# Binding a helix-and-loop surface of an O-acetyl-ADP-ribose deacetylase

This site on the *Schleiferilactobacillus* O-acetyl-ADP-ribose deacetylase posed a problem of mixed chemistry. Charged side chains lay among nonpolar ones and glycine-rich loops, so a binder had to cover the surface without stranding polar groups. All structures and outcomes were computed, and changes in binding are predictions rather than measurements.

Target, possibly a single domain: MNYHEEVQDLFDAPAAYVLAHCIAADVGMGAGIALTFRRKYPEMPGAVLDAEPAIGDAVRYTAPDGRVIYNLITKGSSYQKPLRSDFEASLRTLKKEMLAQHETHLAIPLIGAGLDRLDWRESAPFIQELFADTDVDIMVCRLK

Starting 77-residue minibinder: NIERAAEKVAKRLRKYAKEEKDEDYKETYKSYADILYELYKKGDPESKEYIRQIIKQLAESDKKYLREAAKERLKKL

Here is the predicted structure of the unmutated complex.
């Protein structure tokens, strides 16, 4: 497992990277980076809804341009804050699905931080430990 | 694929409209109406017309917040 944090636009990540972000089960995607995902991939919300998302899921979507995006379902509605345990459960589902799909490159924002109020100082070590037994390259993308 | 994506969103909106707690879905209705509008903007003329008819139908809903969200987006078409 390789883990690195970059000043990098998430959507410019090299083609080998699958992307992940956190959303609510109501699939509103109305704020933050989820809104950017909705605007760039307007067909994704409907596909996620069709999957009947539940808390703890990692819903995989393949965009028309070939980009793979995982929608981590960490809370029931957009106005709620996620439980840390539900955030961690969705990340475990993400790992499982990536391994099943033979995906070796993950690009993420500071997921769960900011509006969701999950402490990145706790989340970053959890992610590293979760993937430690894999060959996955994890790139954390942030803007300045 | 634009029309299929719009159908999936509309299907979920119709499901919520059958439930009795309209105010619980106020923000969801706004978000989904925005998704339909974003799909409209990307659609070819046939897809735009299809999505316009979906939004027009939703604007006639007996659910106040769904009707209002749809009417607001209909003004932009």
């Amino acid at each position: 497992m390789n883990y690195h944090e970059e000043v990098q636009d998430l959507f410019d990540a090299p083609a080998a990277y699958v992307l992940a972000h956190c959303i609510a089960a109501d699939v509103g995607m109305g704020a933050g980076i989820a809104l950017t995902f909705r605007r760039k991939y307007p067909e994704m919300p409907g596909a996620v809804l069709d999957a009947e998302p539940a808390i703890g899921d990692a819903v995989r979507y393949t965009a028309p341009d070939g980009r793979v995006i995982y929608n981590l379902i960490t809370k029931g509605s957009s106005y709620q804050k996620p439980l840390r345990s539900d955030f961690e459960a969705s990340l475990r589902t993400l790992k499982k699905e990536m391994l099943a799909q033979h995906e070796t490159h993950l690009a993420i924002p500071l997921i769960g931080a900011g509006l969701d109020r999950l402490d990145w100082r706790e989340s970053a070590p959890f992610i590293q430990e979760l993937f430690a037994d894999t060959d996955v390259d994890i790139m954390v993308c942030r803007l300045k | 694929n634009i029309e299929r994506a719009a159908e999936k969103v509309a299907k979920r909106l119709r499901k919520y409209a059958k439930e009795e707690k309209d105010e619980d879905y106020k923000e969801t209705y706004k978000s989904y109406a925005d998704i339909l509008y974003e799909l409209y903007k990307k659609g070819d003329p046939e897809s735009k017309e299809y999505i316009r008819q979906i939004i027009k139908q939703l604007a006639e809903s007996d659910k106040k917040y769904l009707r209002e969200a749809a009417k607001e987006r209909l003004k932009k078409l």

Each candidate was built on the baseline, the best design up to that point, and compared with it. Substituted residues always belong to the binder, and their contact partners to the target.

## Contacts around the target's Leu49

The first candidate had glutamate in place of Asn1, lysine in place of Arg12 and serine in place of Ile35. Asn1 had grazed Glu43, Arg12 had packed on Leu49 and hydrogen-bonded to its backbone, and Ile35 had covered Arg38 and Pro45. The binder was predicted to bind far less readily. No reliable pose emerged; lost nonpolar cover was one possible cause.

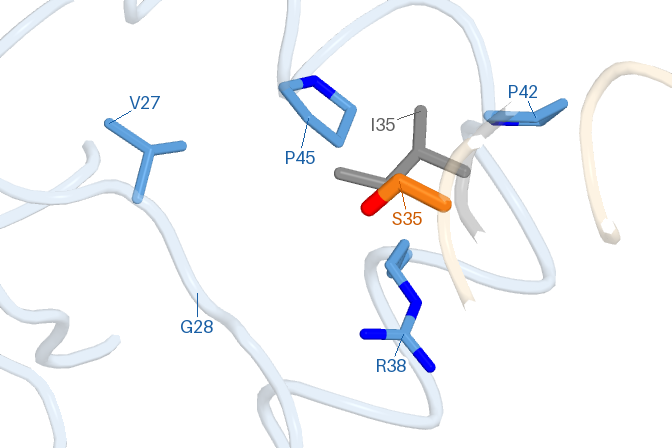
Serine in place of Ile35 near the target's Arg38 and Pro45, with the old side chain gray, the new one orange and target residues blue. The close-ups each come from a single predicted structure, whose polar contacts are dashed; the text counts only contacts that most of the models share.

Next came leucine in place of Arg12 and glutamine in place of both Tyr32 and Lys42. Like Arg12, Tyr32 had rested on Leu49, while also hydrogen-bonding to the backbone of Asp26; Lys42 had lain against Pro42. The combination sharply reduced predicted affinity. Its pose was uncertain, perhaps because both residues covering Leu49 had changed.

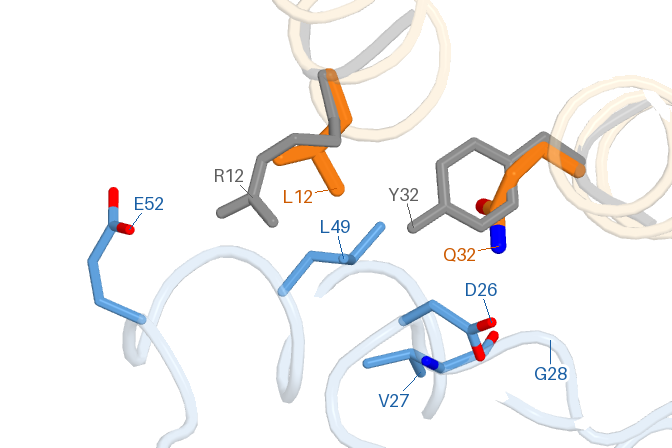
Glutamine in place of Tyr32 and leucine in place of Arg12, overlaid on the earlier pose near the target's Asp26 and Leu49.

With leucine in place of Tyr32 alone, removing the ring and hydroxyl beside Leu49 and Asp26, the binder underperformed the baseline in the model. It could not be placed reliably, suggesting that this baseline depended on the tyrosine's reach or hydrogen bond.

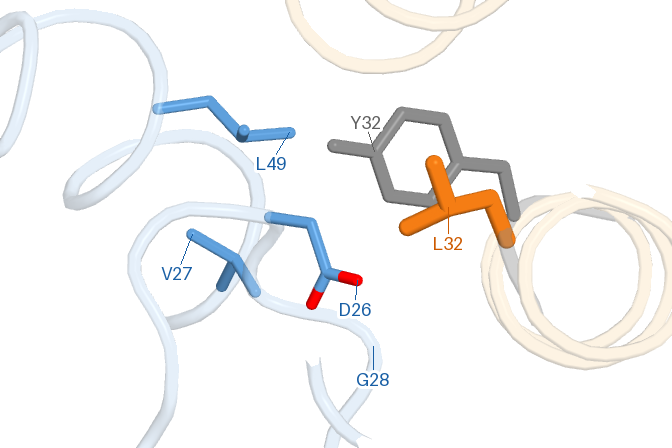
Leucine in place of Tyr32, near the target's Asp26 and Leu49.

## The target's Gly28 loop and charged helical residues

Another candidate combined valine in place of Ile2, arginine in place of Ala5 and phenylalanine in place of Ser31. Ile2 and Ala5 had packed against Glu43, and Ser31 against Gly28. This left a much weaker predicted binder. No dependable pose was found, although bulky side chains at two formerly small positions may have caused crowding.

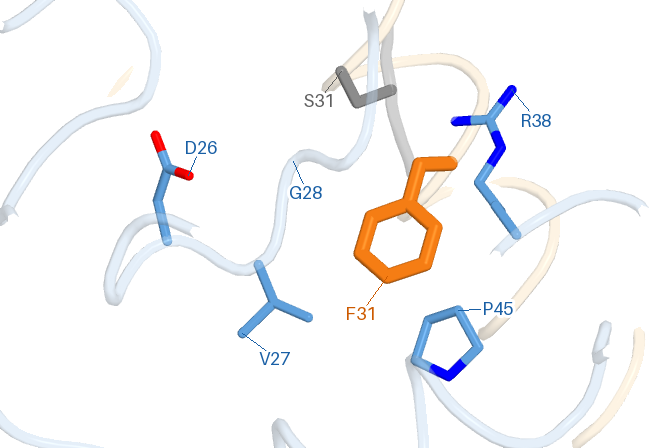
Phenylalanine in place of Ser31, near the target's Gly28 and Arg38.

When asparagine was put in place of Ser31, beside Gly28, predicted recognition improved. Asn31 kept that packing and added a hydrogen bond to Arg38, probably because its amide reached further than the serine hydroxyl. This became the baseline.

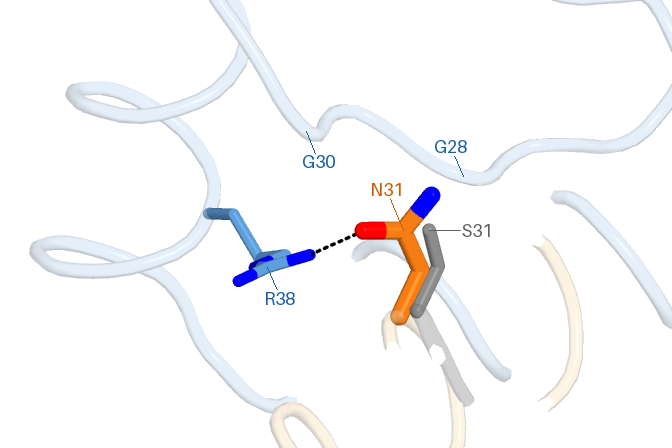
Asparagine in place of Ser31, near the target's Gly28, Gly30 and Arg38.

The following candidate carried tyrosine in place of Arg4, proline in place of Asp24 and asparagine in place of Gln53, none of which had touched the target consistently. It outperformed the baseline computationally, and all three substitutions were retained. Only Tyr4 gained a contact, a hydrogen bond to Asp50, making it a plausible but unproven contributor.

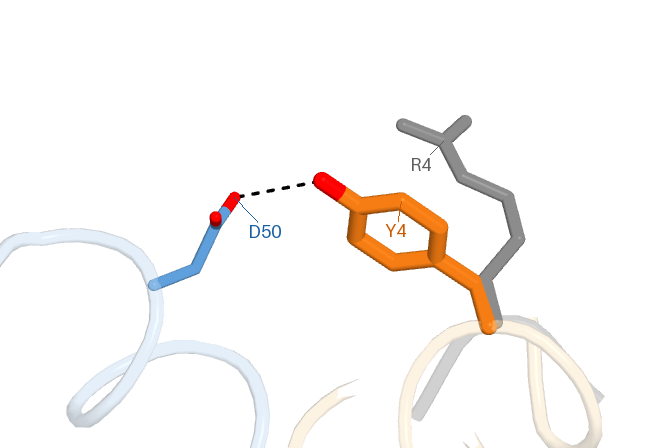
Tyrosine in place of Arg4, beside the target's Asp50.

With glutamate in place of Asp34, which had formed a salt bridge with Arg38, the binder was expected to bind about as before. The longer acid packed on Arg38 and paired with both it and Arg39, but the extra pairing brought no evident benefit, and aspartate stayed.

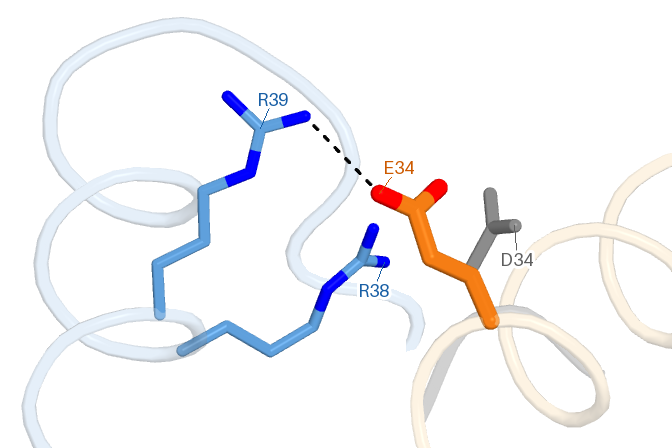
Glutamate in place of Asp34, near the target's Arg38 and Arg39.

Aspartate in place of Ser47, a third-helix residue without steady target contact, was essentially neutral for predicted affinity. Asp47 also remained outside the interface. Although the binder's Ile2 gained a backbone hydrogen bond to Glu43, the baseline was unchanged.

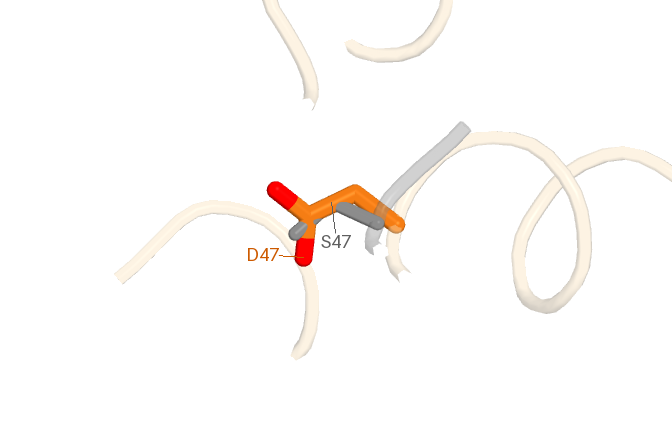
Aspartate in place of Ser47, with no target residue near enough to draw.

## Across the face of the binder's first two helices

One candidate brought together isoleucine in place of Glu27, leucine in place of Tyr32 and valine in place of Lys42. Glu27 had packed on and hydrogen-bonded to Tyr79, Tyr32 had engaged Asp26 and Leu49, and Lys42 had met Pro42. It surpassed the baseline in predicted binding and replaced it.

The new side chains touched the target only lightly, and the binder's Asp34 lost its salt bridge. However, its Val9 now packed on Leu49, Thr28 hydrogen-bonded to Asp26, and Ile2 made a backbone hydrogen bond to Glu43. The helices may have settled differently, with Val9 and Thr28 taking over the tyrosine's roles. Leucine at position 32, unfavorable earlier, thus appeared to depend on its surroundings.

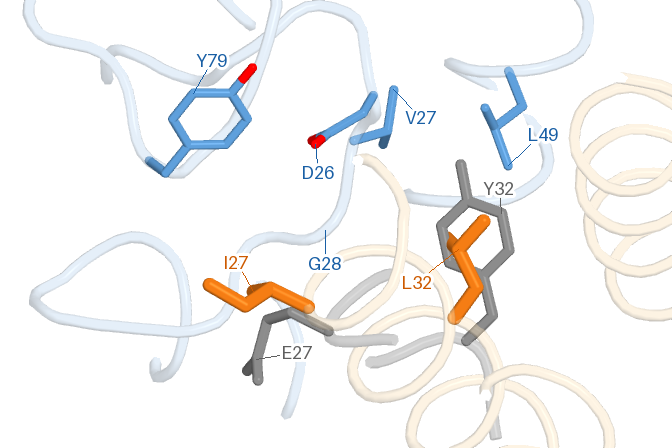
Leucine in place of Tyr32 and isoleucine in place of Glu27, near the target's Asp26, Leu49 and Tyr79.

Glycine in place of Ile2, proline in place of Ala5 and isoleucine in place of Leu39 altered residues that all packed on Glu43, with Leu39 also covering Pro42. The result was a far weaker predicted binder. No trustworthy pose was obtained; glycine and proline both tend to destabilize helices and may have loosened the first one.

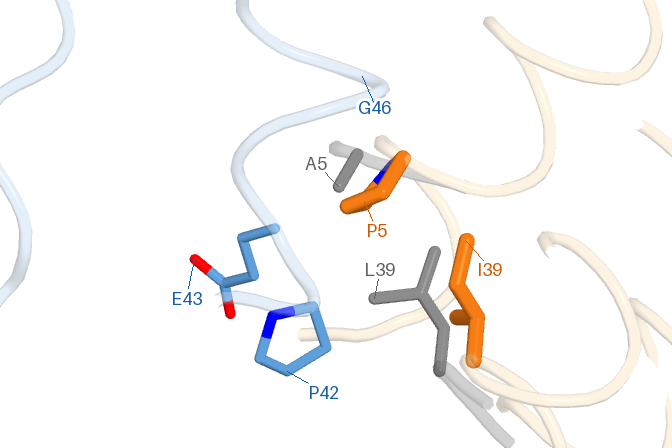
Proline in place of Ala5 and isoleucine in place of Leu39, near the target's Pro42 and Glu43.

Glutamate in place of Asp34 was tried again, now that the aspartate only brushed Arg38. Predicted recognition continued essentially unaltered. Glutamate made equally slight contact, suggesting that acid length mattered little here, and it was not kept.

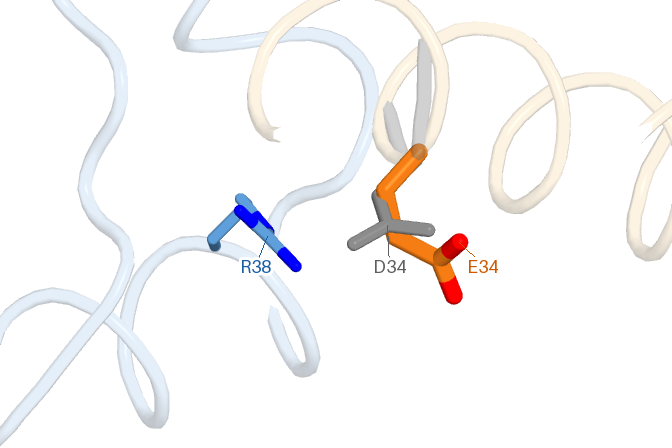
Glutamate in place of Asp34, beside the target's Arg38.

A further candidate had tyrosine in place of Asn1, glutamine in place of Val9 and lysine in place of Thr28. Asn1 had made a backbone hydrogen bond to Glu43, Val9 had covered Leu49, and Thr28 had packed on and hydrogen-bonded to Asp26. In the prediction it fell far below the baseline. Its pose was unresolved, possibly because both apparent stand-ins for Tyr32 were gone.

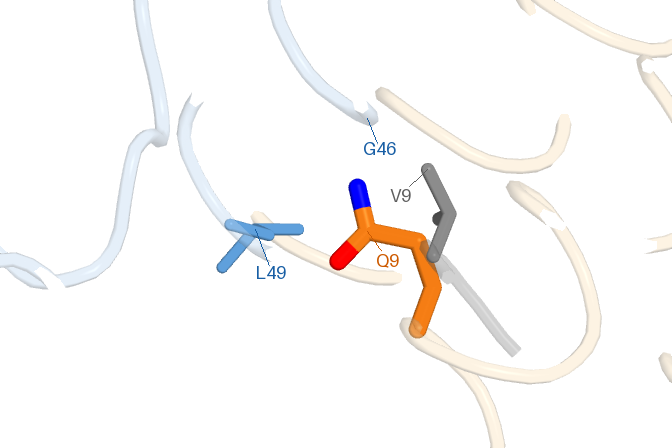
Glutamine in place of Val9, near the target's Gly46 and Leu49.

Phenylalanine in place of Tyr16, glutamine in place of Ile27 and glutamate in place of Leu32 changed only light contacts: Tyr16 with Ala25 and Asp26, Ile27 with Tyr79, and Leu32 with Asp26, Val27, Gly28 and Leu49. The binder was predicted to bind much less readily. No convincing pose remained, and an acid between Asp26 and nonpolar Leu49 may have been costly.

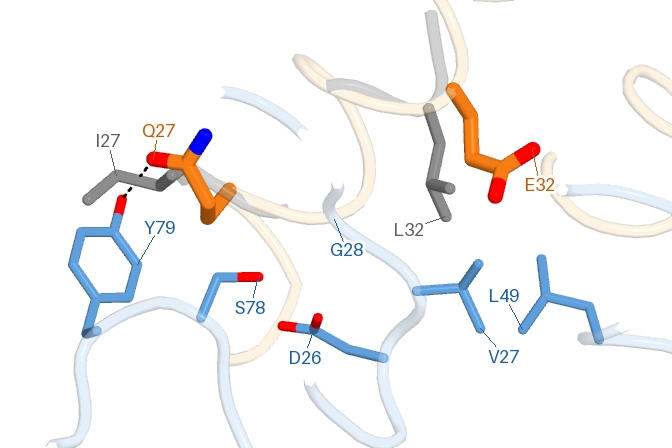
Glutamate in place of Leu32 and glutamine in place of Ile27, near the target's Asp26, Leu49 and Tyr79.

## A binder loop and the edge at the target's Tyr79

Histidine in place of Lys63, a loop residue with no persistent target contact, enhanced predicted affinity and was carried forward. His63 made no steady contact either. Elsewhere the binder's Arg12 hydrogen-bonded to the backbone of Ala25, Pro24 packed on Tyr79, and Tyr25 packed on Ser77. The contacts did not explain how the substitution produced these changes.

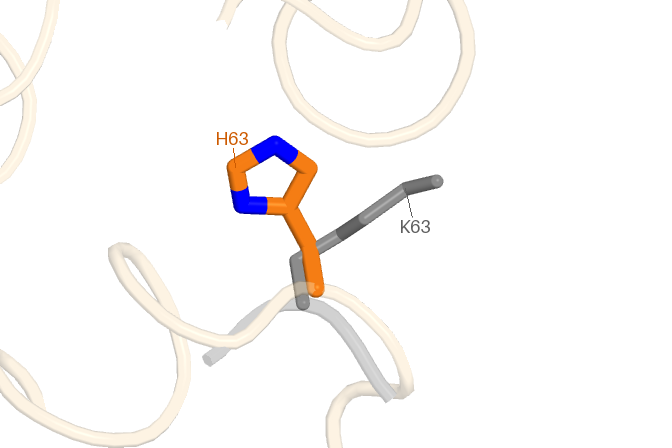
Histidine in place of Lys63, with no target residue near enough to draw.

Lysine in place of Asn1, histidine in place of Tyr25 and threonine in place of Asp34 were introduced together. Asn1 had hydrogen-bonded to Glu43, Tyr25 had spanned Ser77 and Tyr79, and Asp34 had skimmed Arg38. The candidate underperformed the baseline in the model. Lys1 lacked the hydrogen bond, His25 kept only Tyr79, and Thr34 still skimmed Arg38. New packing of the binder's Glu38 on the target's Arg38 apparently did not compensate.

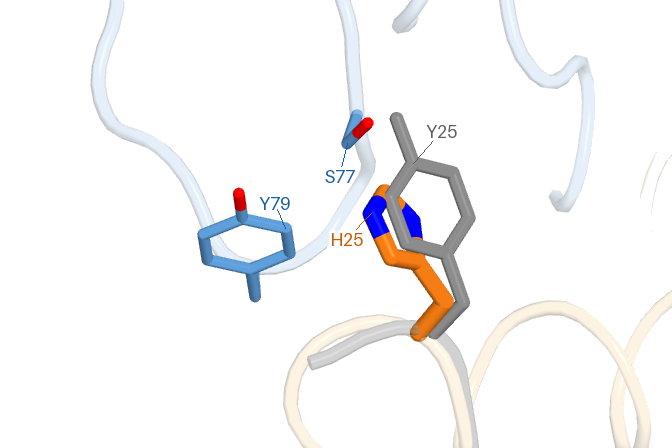
Histidine in place of Tyr25, near the target's Ser77 and Tyr79.

Isoleucine in place of Tyr16, threonine in place of Tyr25 and asparagine in place of Leu39 shortened or polarized residues that had packed, respectively, on Asp26, on Ser77 and Tyr79, and on Pro42 and Glu43. This gave a weaker predicted binder. Ile16 lost contact, Thr25 retained only Tyr79, and Asn39 merely grazed Pro42. Although the binder's Ile2 gained packing on Pro42, its Arg12–Ala25, Pro24–Tyr79 and Thr28–Asp26 interactions disappeared, suggesting a generally looser fit.

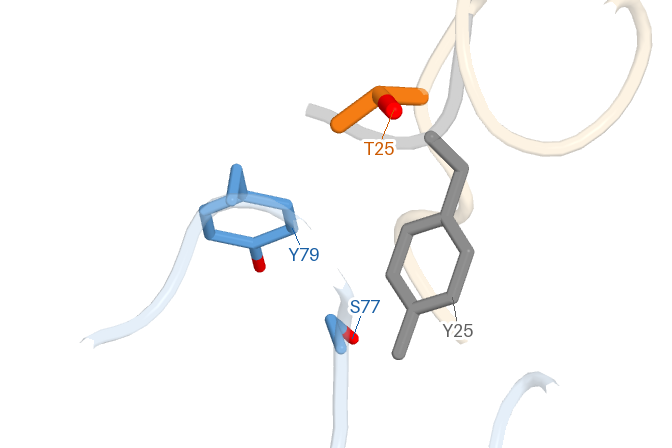
Threonine in place of Tyr25, near the target's Ser77 and Tyr79.

## The interface as a whole

The best design was the candidate that introduced His63, which also carried Tyr4, Pro24, Ile27, Asn31, Leu32, Val42 and Asn53. Its predicted binding was far better than that of the starting design, and its interface was modelled with confidence.

Final binder: NIEYAAEKVAKRLRKYAKEEKDEPYKITYKNLADILYELYKVGDPESKEYIRNIIKQLAESDHKYLREAAKERLKKL

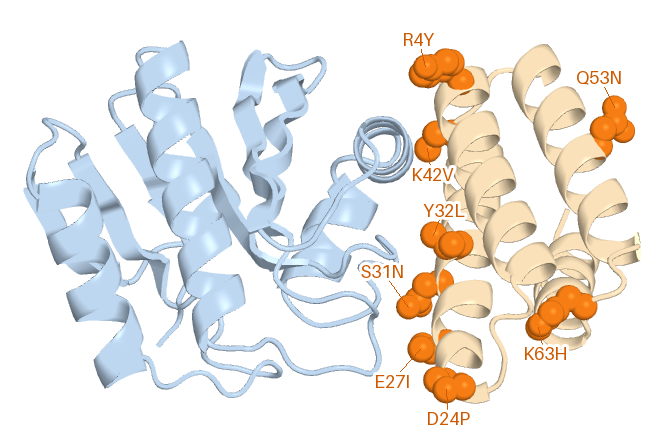
The final complex, with the target pale blue, the binder pale orange and side chains that differ from the start as orange spheres.

The predictions favored close packing along the target's helical surface: the binder's Ile2 and Ala5 on Glu43, Val9 and Arg12 on Leu49, Ile35 on Arg38 and Pro45, and Leu39 and Val42 on Pro42. At the target's loops, they favored aromatic Tyr16 on Asp26, and Pro24 and Tyr25 on Tyr79, with Tyr25 also reaching Ser77.

Polar partners completed the fit. The binder's Tyr4 and Lys8 engaged Asp50, Arg12 the backbone of Ala25, Thr28 the target's Asp26, Asn1 its Glu43, and Glu38 its Arg38. A modest amide at binder position 31 was the clearest isolated gain at the interface, whereas lengthening the acid at 34 offered nothing.

The predictions disfavored candidates with helix breakers at 2 and 5, bulk at 31, polar replacements at 9, 35 or 39, smaller side chains at 25, or glutamine or glutamate at 32. Those warnings came from combined substitutions and remained tentative. Leucine at 32 was favored only in a design where other residues covered the target's Leu49 and Asp26.